Side-chain replacements in a minibinder against an armadillo repeat-containing protein

The target is an armadillo repeat-containing protein from Pentapetalae.

Target sequence: MIFTNEQRQQERTGKYGSPRFQYLQELVTQFQNTTDEETKERILANLANFAYDPYNYNFLRQLNVLELFLDCMTEPNEKLVEFGVGGICNCCADQANVAIVSKFGGIPLIIQCLSSPVRNTVNYALGALYYICNEFNKEEILKPEVVDTIKRYAAAEEVSASFSNLAKAFLDKHLSKN

Starting binder sequence: MKYKDMTNEELLEEFKKVALEYKERFDFMGLMVYGIAILYQAKKAKDKKTFKEIQEFAKENFGI

The two are predicted to dock like this:
């Protein structure tokens, strides 16, 4: 997060490496080389959090991090699932990233996350679908059972106003005739 | 406090406070979905000023 200007980063690190790209590459390498589940969780959370910044999108694509997030969403470790879909959510404002997510079968995986017992996983799945859903894929996403699930979450305002509003935001964007 | 009980000024100030707390703990997964929820609240209230101020604050402080 110390690099908010691409020109400044290039001046500091030269032709072959922004410090951000080198750092993200090291995180990916460490993730791939460890068998310790807690270490995997910390690295994946870190990658997923860096995915918020559009400055990183091209680096993440070069390092195949979107595919890494999707692979983690099929893991038995619920924290890897949470951070995987959280990373996807952070990427989905960018159409090139959405295309990659769709190409690698990510839409069904995100829909599966709506049924998670982990609220963060559900939140991140809702956020990802909020950005991904469009005229071209809405028949795949807006099946009756998915819509019914999201409507149930929207009605849960007494449990969590933020969670309920996230679900309502999805319904307003993609099911409203406004 | 629930969102429906907040004035527009209270909603904006709550957003700024909570968003900076997310940033401080490096939780941008949480921040992204919180932002969607708060923007929806401003939209539902038909509060175009607060809606725009939230978007501007997010752009200035998070680059989004």
């Amino acid at each position: 997060m110390i690099f908010t200007n691409e020109q400044r980063q290039q001046e500091r690190t030269g032709k072959y490496g922004s410090p951000r790209f080198q750092y993200l590459q090291e995180l990916v390498t460490q993730f791939q080389n460890t068998t310790d589940e807690e270490t995997k969780e910390r690295i994946l959370a870190n990658l997923a959090n860096f995915a918020y910044d559009p400055y990183n999108y091209n680096f993440l694509r070069q390092l195949n991090v979107l595919e890494l997030f999707l692979d983690c969403m099929t893991e038995p470790n619920e924290k890897l699932v949470e951070f995987g879909v959280g990373g996807i959510c952070n990427c989905c404002a960018d159409q090139a990233n959405v295309a990659i997510v769709s190409k690698f079968g990510g839409i069904p995986l995100i829909i599966q996350c709506l049924s998670s017992p982990v609220r963060n996983t559900v939140n991140y799945a809702l956020g990802a679908l909020y950005y991904i859903c469009n005229e071209f894929n809405k028949e795949e996403i807006l099946k009756p059972e998915v819509v019914d699930t999201i409507k149930r979450y929207a009605a849960a305002e007494e449990v969590s106003a933020s969670f309920s509003n996230l679900a309502k935001a999805f319904l307003d964007k993609h099911l409203s005739k406004n | 406090m629930k969102y429906k009980d907040m004035t527009n000024e209270e909603l904006l100030e709550e957003f700024k406070k909570v968003a900076l707390e997310y940033k401080e703990r490096f939780d941008f997964m949480g921040l992204m979905v919180y932002g969607i929820a708060i923007l929806y609240q401003a939209k539902k209230a038909k509060d175009k000023k607060t809606f725009k101020e939230i978007q501007e604050f997010a752009k200035e402080n998070f680059g989004i």

All structures and binding effects described here are computed predictions; none has been measured.

Round 1 introduces Gly30Asn, Met32Arg and Gly35Ile into the binder's second helix, and predicted affinity rises. Asn30 packs against and hydrogen-bonds to target Tyr124, which glycine only grazed. Arg32 keeps methionine's packing against target Tyr131 and adds hydrogen bonds to that residue, Asn90 and the Tyr52 backbone, while Ile35 makes no lasting contact. The added polar groups plausibly suit this polar part of the target, although no replacement is tested alone. This design becomes the parent, the basis for further replacements.

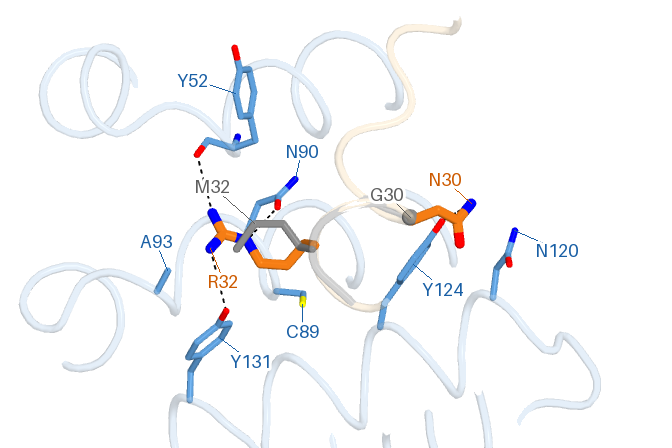
Met32Arg and Gly30Asn, with old side chains in gray, new ones in orange, and target residues including Tyr52, Asn90, Tyr124 and Tyr131 in blue. These views use one predicted model apiece and draw its polar contacts as dashes; the text counts only contacts that most of the models share.

Round 2 combines Phe28His, Arg32Lys and Ile64Leu, and computed binding goes down sharply. His28 keeps the backbone hydrogen bond to target Asn49 but loses the packing against it. Lys32 bonds to target Tyr57 and the Tyr52 and Asn90 backbones, though its amine may be a poor substitute for arginine's broad guanidinium group. Leu64 shifts from target Tyr52 to Tyr131, and binder Tyr3 leaves target Ala161 and Ser162.

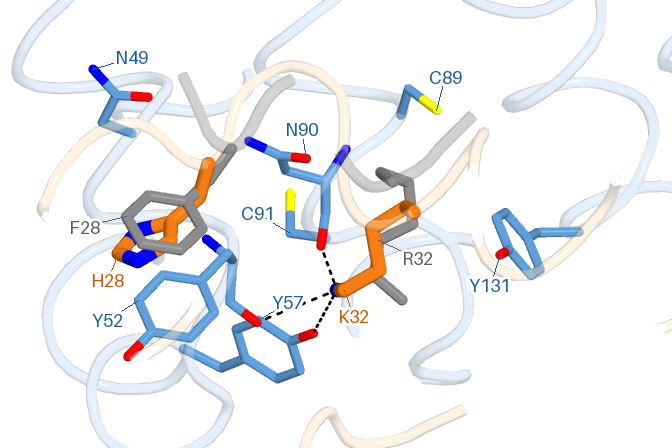
Arg32Lys and Phe28His with target Asn49, Tyr52, Tyr57, Asn90 and Tyr131.

With Phe26Tyr, Asp27Tyr and Met29Asn in round 3, the modelled interaction gets much weaker. Binder Met29 lies against target Ala45, Ala48, Phe83, Gly86 and Tyr124, a largely nonpolar pocket that the shorter, polar asparagine probably cannot fill. Binder positions 26 and 29 also lose their backbone hydrogen bonds to target Asn49, and Tyr27 stays peripheral.

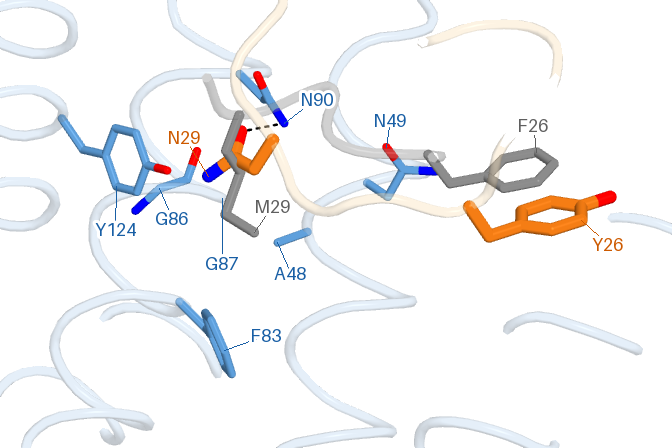
Met29Asn and Phe26Tyr with target Ala48, Asn49, Phe83, Gly86 and Tyr124.

The round 4 design, carrying Phe28Leu, Met29Phe and Arg32Ile, is predicted to bind far more weakly. It cannot be placed reliably on the target, so its contacts are unknown. Isoleucine cannot supply arginine's side-chain hydrogen bonds, and a rigid ring may fit poorly where the flexible methionine sat.

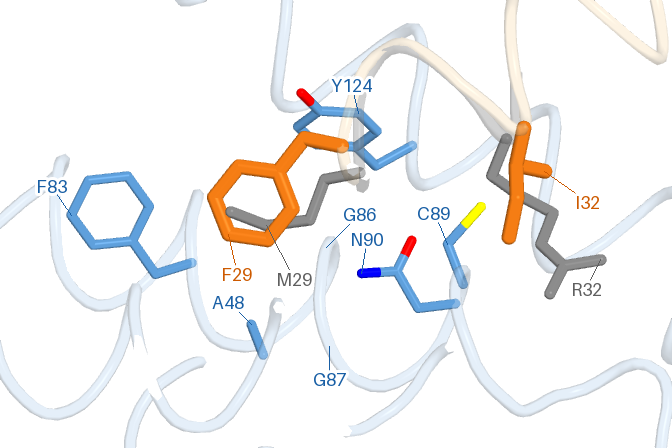
Met29Phe and Arg32Ile with target Ala48, Phe83, Asn90 and Tyr124.

Round 5 tests Val33Arg, Tyr34Phe and Tyr40Leu, and predicted affinity falls steeply. Again no dependable binding arrangement emerges. In the parent, Val33 sits against target Asn123, Tyr124 and Leu166, where a long, charged side chain may be hard to accommodate. Leucine may also cover less of the target surface from Asn165 to Asp172 than binder Tyr40 does.

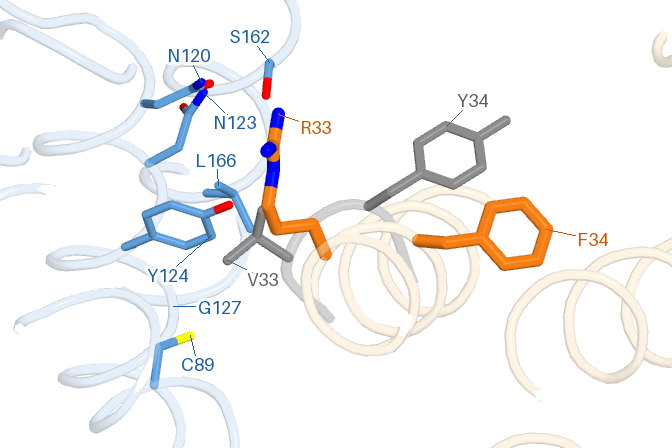
Val33Arg and Tyr34Phe with target Asn123, Tyr124, Ser162 and Leu166.

After Phe26His, Tyr34Asp and Ile36Val in round 6, computed binding goes down. His26 keeps the backbone bond to target Asn49 and adds packing with Phe50, and Asp34 remains marginal. Val36 meets the same target residues as isoleucine, Tyr130, Tyr131 and Leu166, but may fill the space less well. Binder Arg32 also trades its hydrogen bonds to the target's Asn90 and Tyr131 side chains for bonds to Tyr57 and the Asn90 backbone.

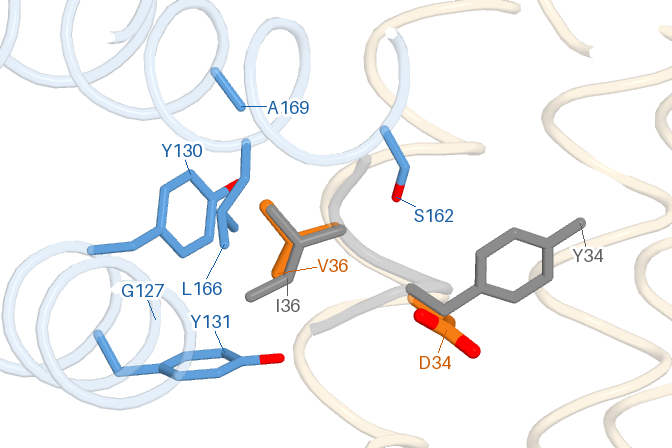
Ile36Val and Tyr34Asp with target Tyr130, Tyr131, Ser162 and Leu166.

Round 7 brings Val33Leu, Tyr34Leu and Phe62Met, and the modelled interaction gets far weaker. Leu33 retains valine's partners, Leu34 loses a faint contact with target Ser162, and Met62 gains packing against target Tyr52. These local changes do not explain so large a drop, though binder Tyr3 also comes away from target Ala161, Ser162 and Asn165.

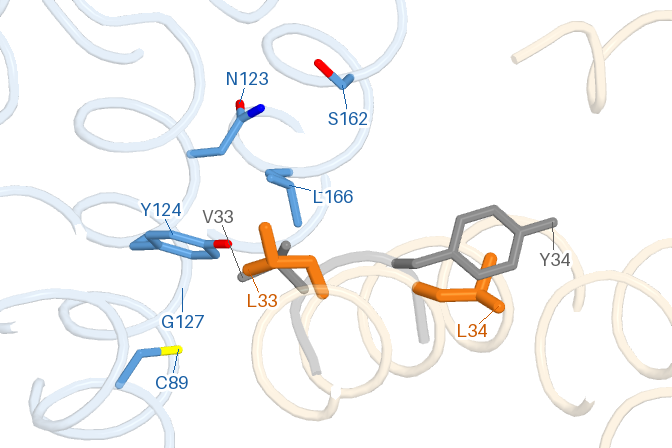
Val33Leu and Tyr34Leu with target Asn123, Tyr124, Ser162 and Leu166.

In round 8, with Phe26Tyr, Phe28Val and Gln41Lys, predicted affinity falls a long way. Tyr26 and Val28 preserve their predecessors' contacts, but Lys41 loses the hydrogen bond to target Asn165, perhaps because its side chain cannot accept one as glutamine's can. Binder Arg32 also gives up its hydrogen bonds to target Asn90 and Tyr131 while gaining one to Tyr57.

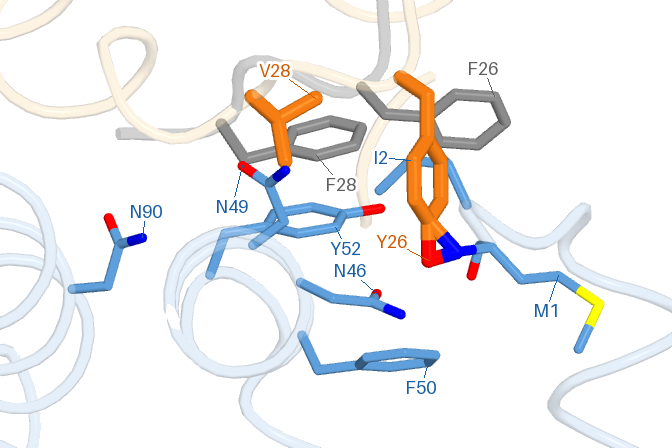
Phe28Val and Phe26Tyr with target Asn49, Phe50 and Tyr52.

Val33Tyr, Gln41Lys and Lys43Met make up round 9, and the design is predicted to bind much more weakly. The bulkier Tyr33 touches the same target residues as valine. Lys41 again fails to bond to target Asn165, and uncharged Met43 cannot keep the salt bridge with target Asp172. Losing these polar links probably contributes.

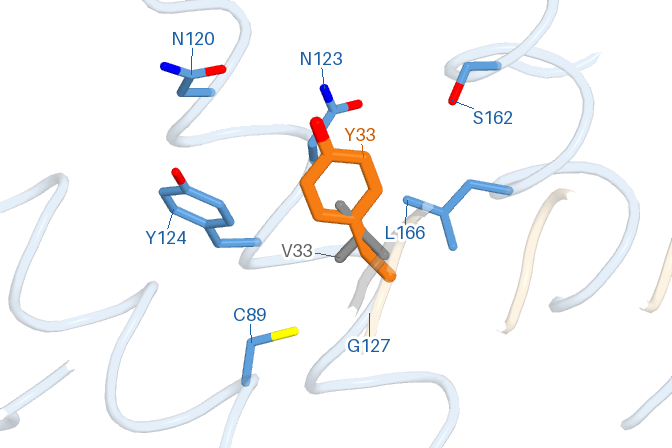
Val33Tyr with target Asn123, Tyr124 and Leu166.

Round 10 tests Gln41Glu, Asp47Ser and Ile64Val, and computed binding goes up. Glu41 keeps the hydrogen bond to target Asn165, consistent with a need for an acceptor there. Val64 rests against target Tyr52 as isoleucine did, and position 47 stays off the interface. The new contacts arise elsewhere: binder Lys44 forms a salt bridge with target Asp172, and the backbone of binder Phe62 bonds to target Tyr52. The benefit may therefore be indirect. All three replacements pass into the new parent.

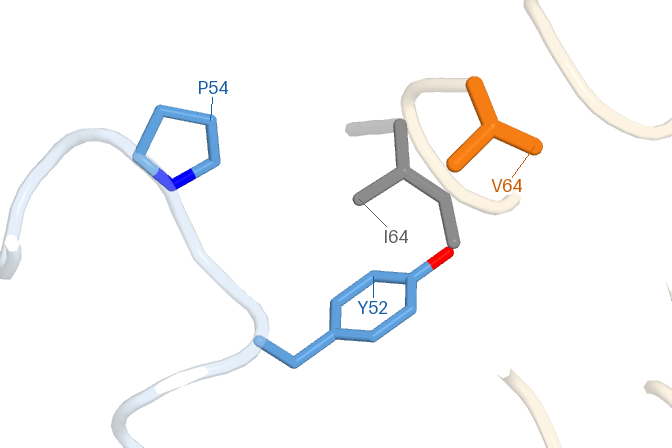
Ile64Val with target Tyr52 and Pro54.

With Phe26His, Tyr40His and Thr50Ser in round 11, predicted affinity falls sharply. His26 loses packing against target Asn49 and Phe50. His40 gains a hydrogen bond to target Asp172, but its smaller ring no longer covers Asn165 and Lys168, and Ser50 stays clear of the target. Binder Ala37 also loses its backbone bond to target Asn165, suggesting a looser fit along that helix.

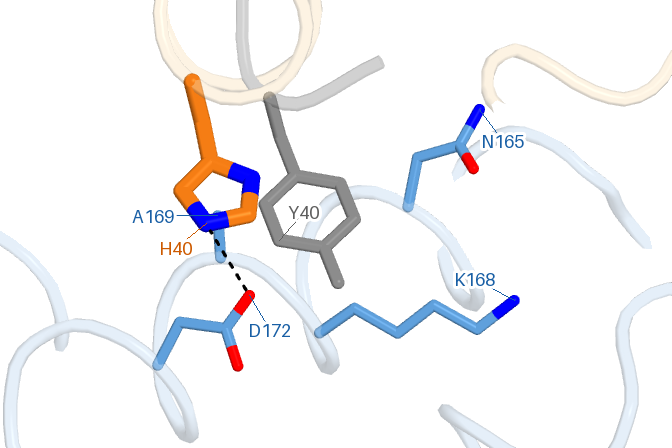
Tyr40His with target Asn165, Lys168, Ala169 and Asp172.

Round 12 applies Tyr3Ser, Arg32Thr and Lys43Asn, and the modelled interaction gets much weaker. Each new side chain is shorter and apparently lacks the necessary reach. Ser3 leaves target Ala161 and Ser162, and Thr32 holds target Asn90 but not Tyr52 or Tyr131. The salt bridges from binder positions 43 and 44 to target Asp172 disappear.

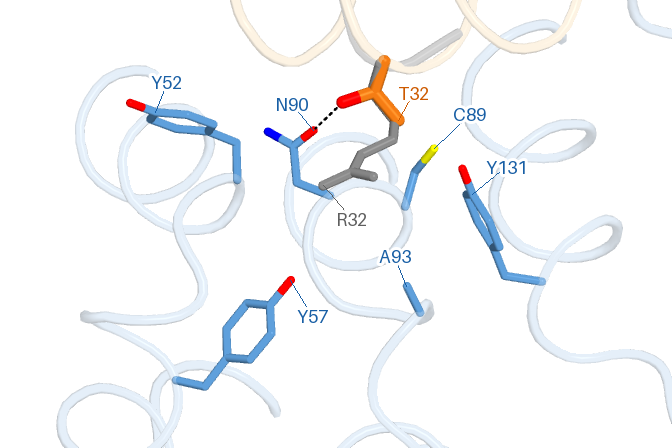
Arg32Thr with target Tyr52, Asn90 and Tyr131.

Round 13 restores starting residues through Arg32Met, Glu41Gln and Ser47Asp, and computed binding goes down greatly. Met32 packs against target Tyr52 but makes none of arginine's hydrogen bonds. Gln41 still bonds to target Asn165 and Asp47 remains out of contact, yet binder Lys44 loses target Asp172. The result supports a role for the Arg32 network without isolating it.

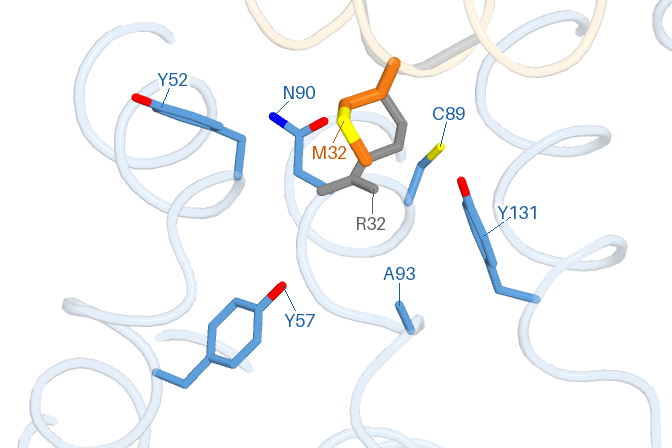
Arg32Met with target Tyr52, Asn90 and Tyr131.

Phe26Gly, Leu39Ile and Glu56Lys in round 14 leave predicted affinity essentially unchanged, and the parent is retained. Gly26 gives up the ring's packing against target Asn49 and Phe50 but keeps the backbone hydrogen bond to Asn49. Binder positions 39 and 56 have no stable target contact before or after. The ring thus appears dispensable, at least in this combination.

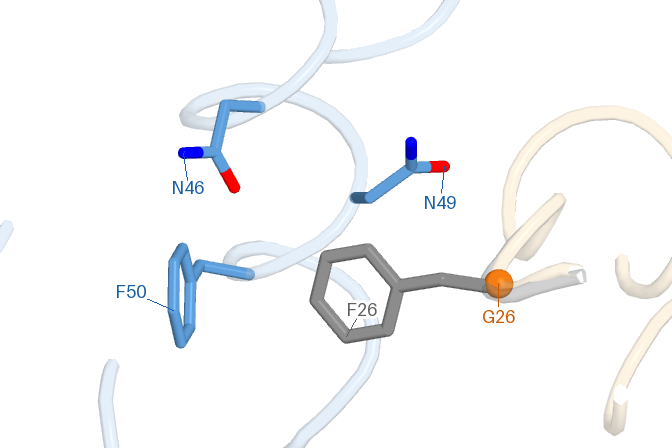
Phe26Gly with target Asn46, Asn49 and Phe50.

The round 15 design, with Phe26Leu, Ile36Ser and Ala37Ile, is predicted to bind far more weakly. Leu26 keeps only the backbone bond to target Asn49. Ser36 exchanges packing against target Tyr130, Tyr131 and Leu166 for a hydrogen bond to Tyr131, probably a poor trade in a hydrophobic patch. Ile37 newly reaches target Leu166 but loses alanine's backbone bond to Asn165, perhaps because its bulk holds the helices apart.

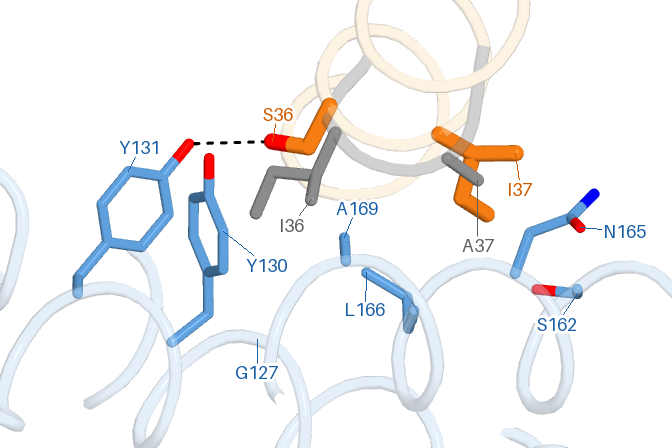
Ala37Ile and Ile36Ser with target Tyr130, Tyr131, Ser162, Asn165 and Leu166.

Round 16 combines Tyr3Phe, Arg32Met and Tyr40His, and the modelled interaction gets weaker. Phe3 moves from target Ala161 and Ser162 to Asn165, and Met32 again lacks arginine's hydrogen bonds. His40 bonds to target Asp172 but, like binder Ala37, loses contact with target Asn165. The drop is smaller than in rounds 11 and 13, which share Tyr40His and Arg32Met respectively, and the contacts do not show why.

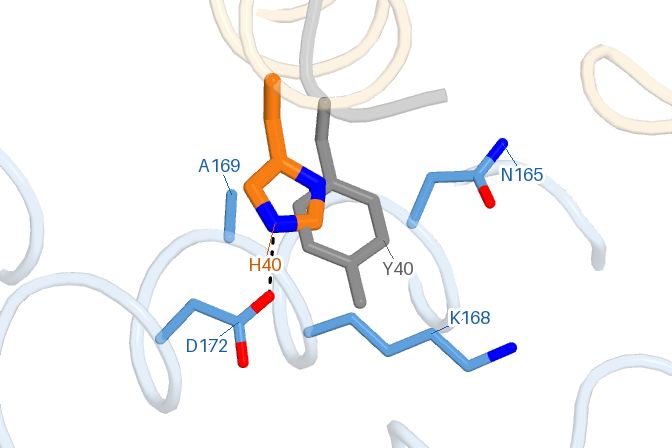
Tyr40His with target Asn165, Lys168, Ala169 and Asp172.

The best design overall comes from round 10 and carries Gly30Asn, Met32Arg, Gly35Ile, Gln41Glu, Asp47Ser and Ile64Val. It is predicted to bind far more tightly than the starting design, and its interface is modelled with confidence.

Final binder sequence: MKYKDMTNEELLEEFKKVALEYKERFDFMNLRVYIIAILYEAKKAKSKKTFKEIQEFAKENFGV

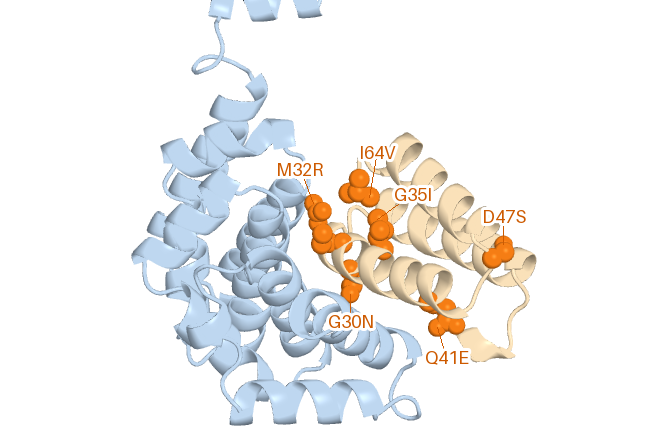
The final complex, with the target in pale blue, the binder in pale orange and side chains that differ from the start as orange spheres.

The predictions favor an interface carried mainly by the binder's second helix, although each positional preference is inferred from grouped replacements. For packing, they favor Phe28 against target Asn49 and Tyr52, a flexible, nonpolar Met29 in the pocket by target Phe83, and Ile36 against target Tyr130, Tyr131 and Leu166. Binder Val33 and Ala37 are best kept compact, while the large rings of Tyr3 and Tyr40 cover the target helix from Ala161 to Asp172.

For polar contacts, they favor Asn30 at target Tyr124, Arg32 linking target Tyr52, Asn90 and Tyr131, an acceptor such as Glu41 at target Asn165, and Lys43 and Lys44 beside target Asp172. Binder position 26 seems to act mostly through its backbone. The predictions argue against small polar residues at binder positions 29 and 36, extra bulk at 33 and 37, smaller side chains at 28, 32 and 40, lysine at 41, and loss of the positive charge at 43.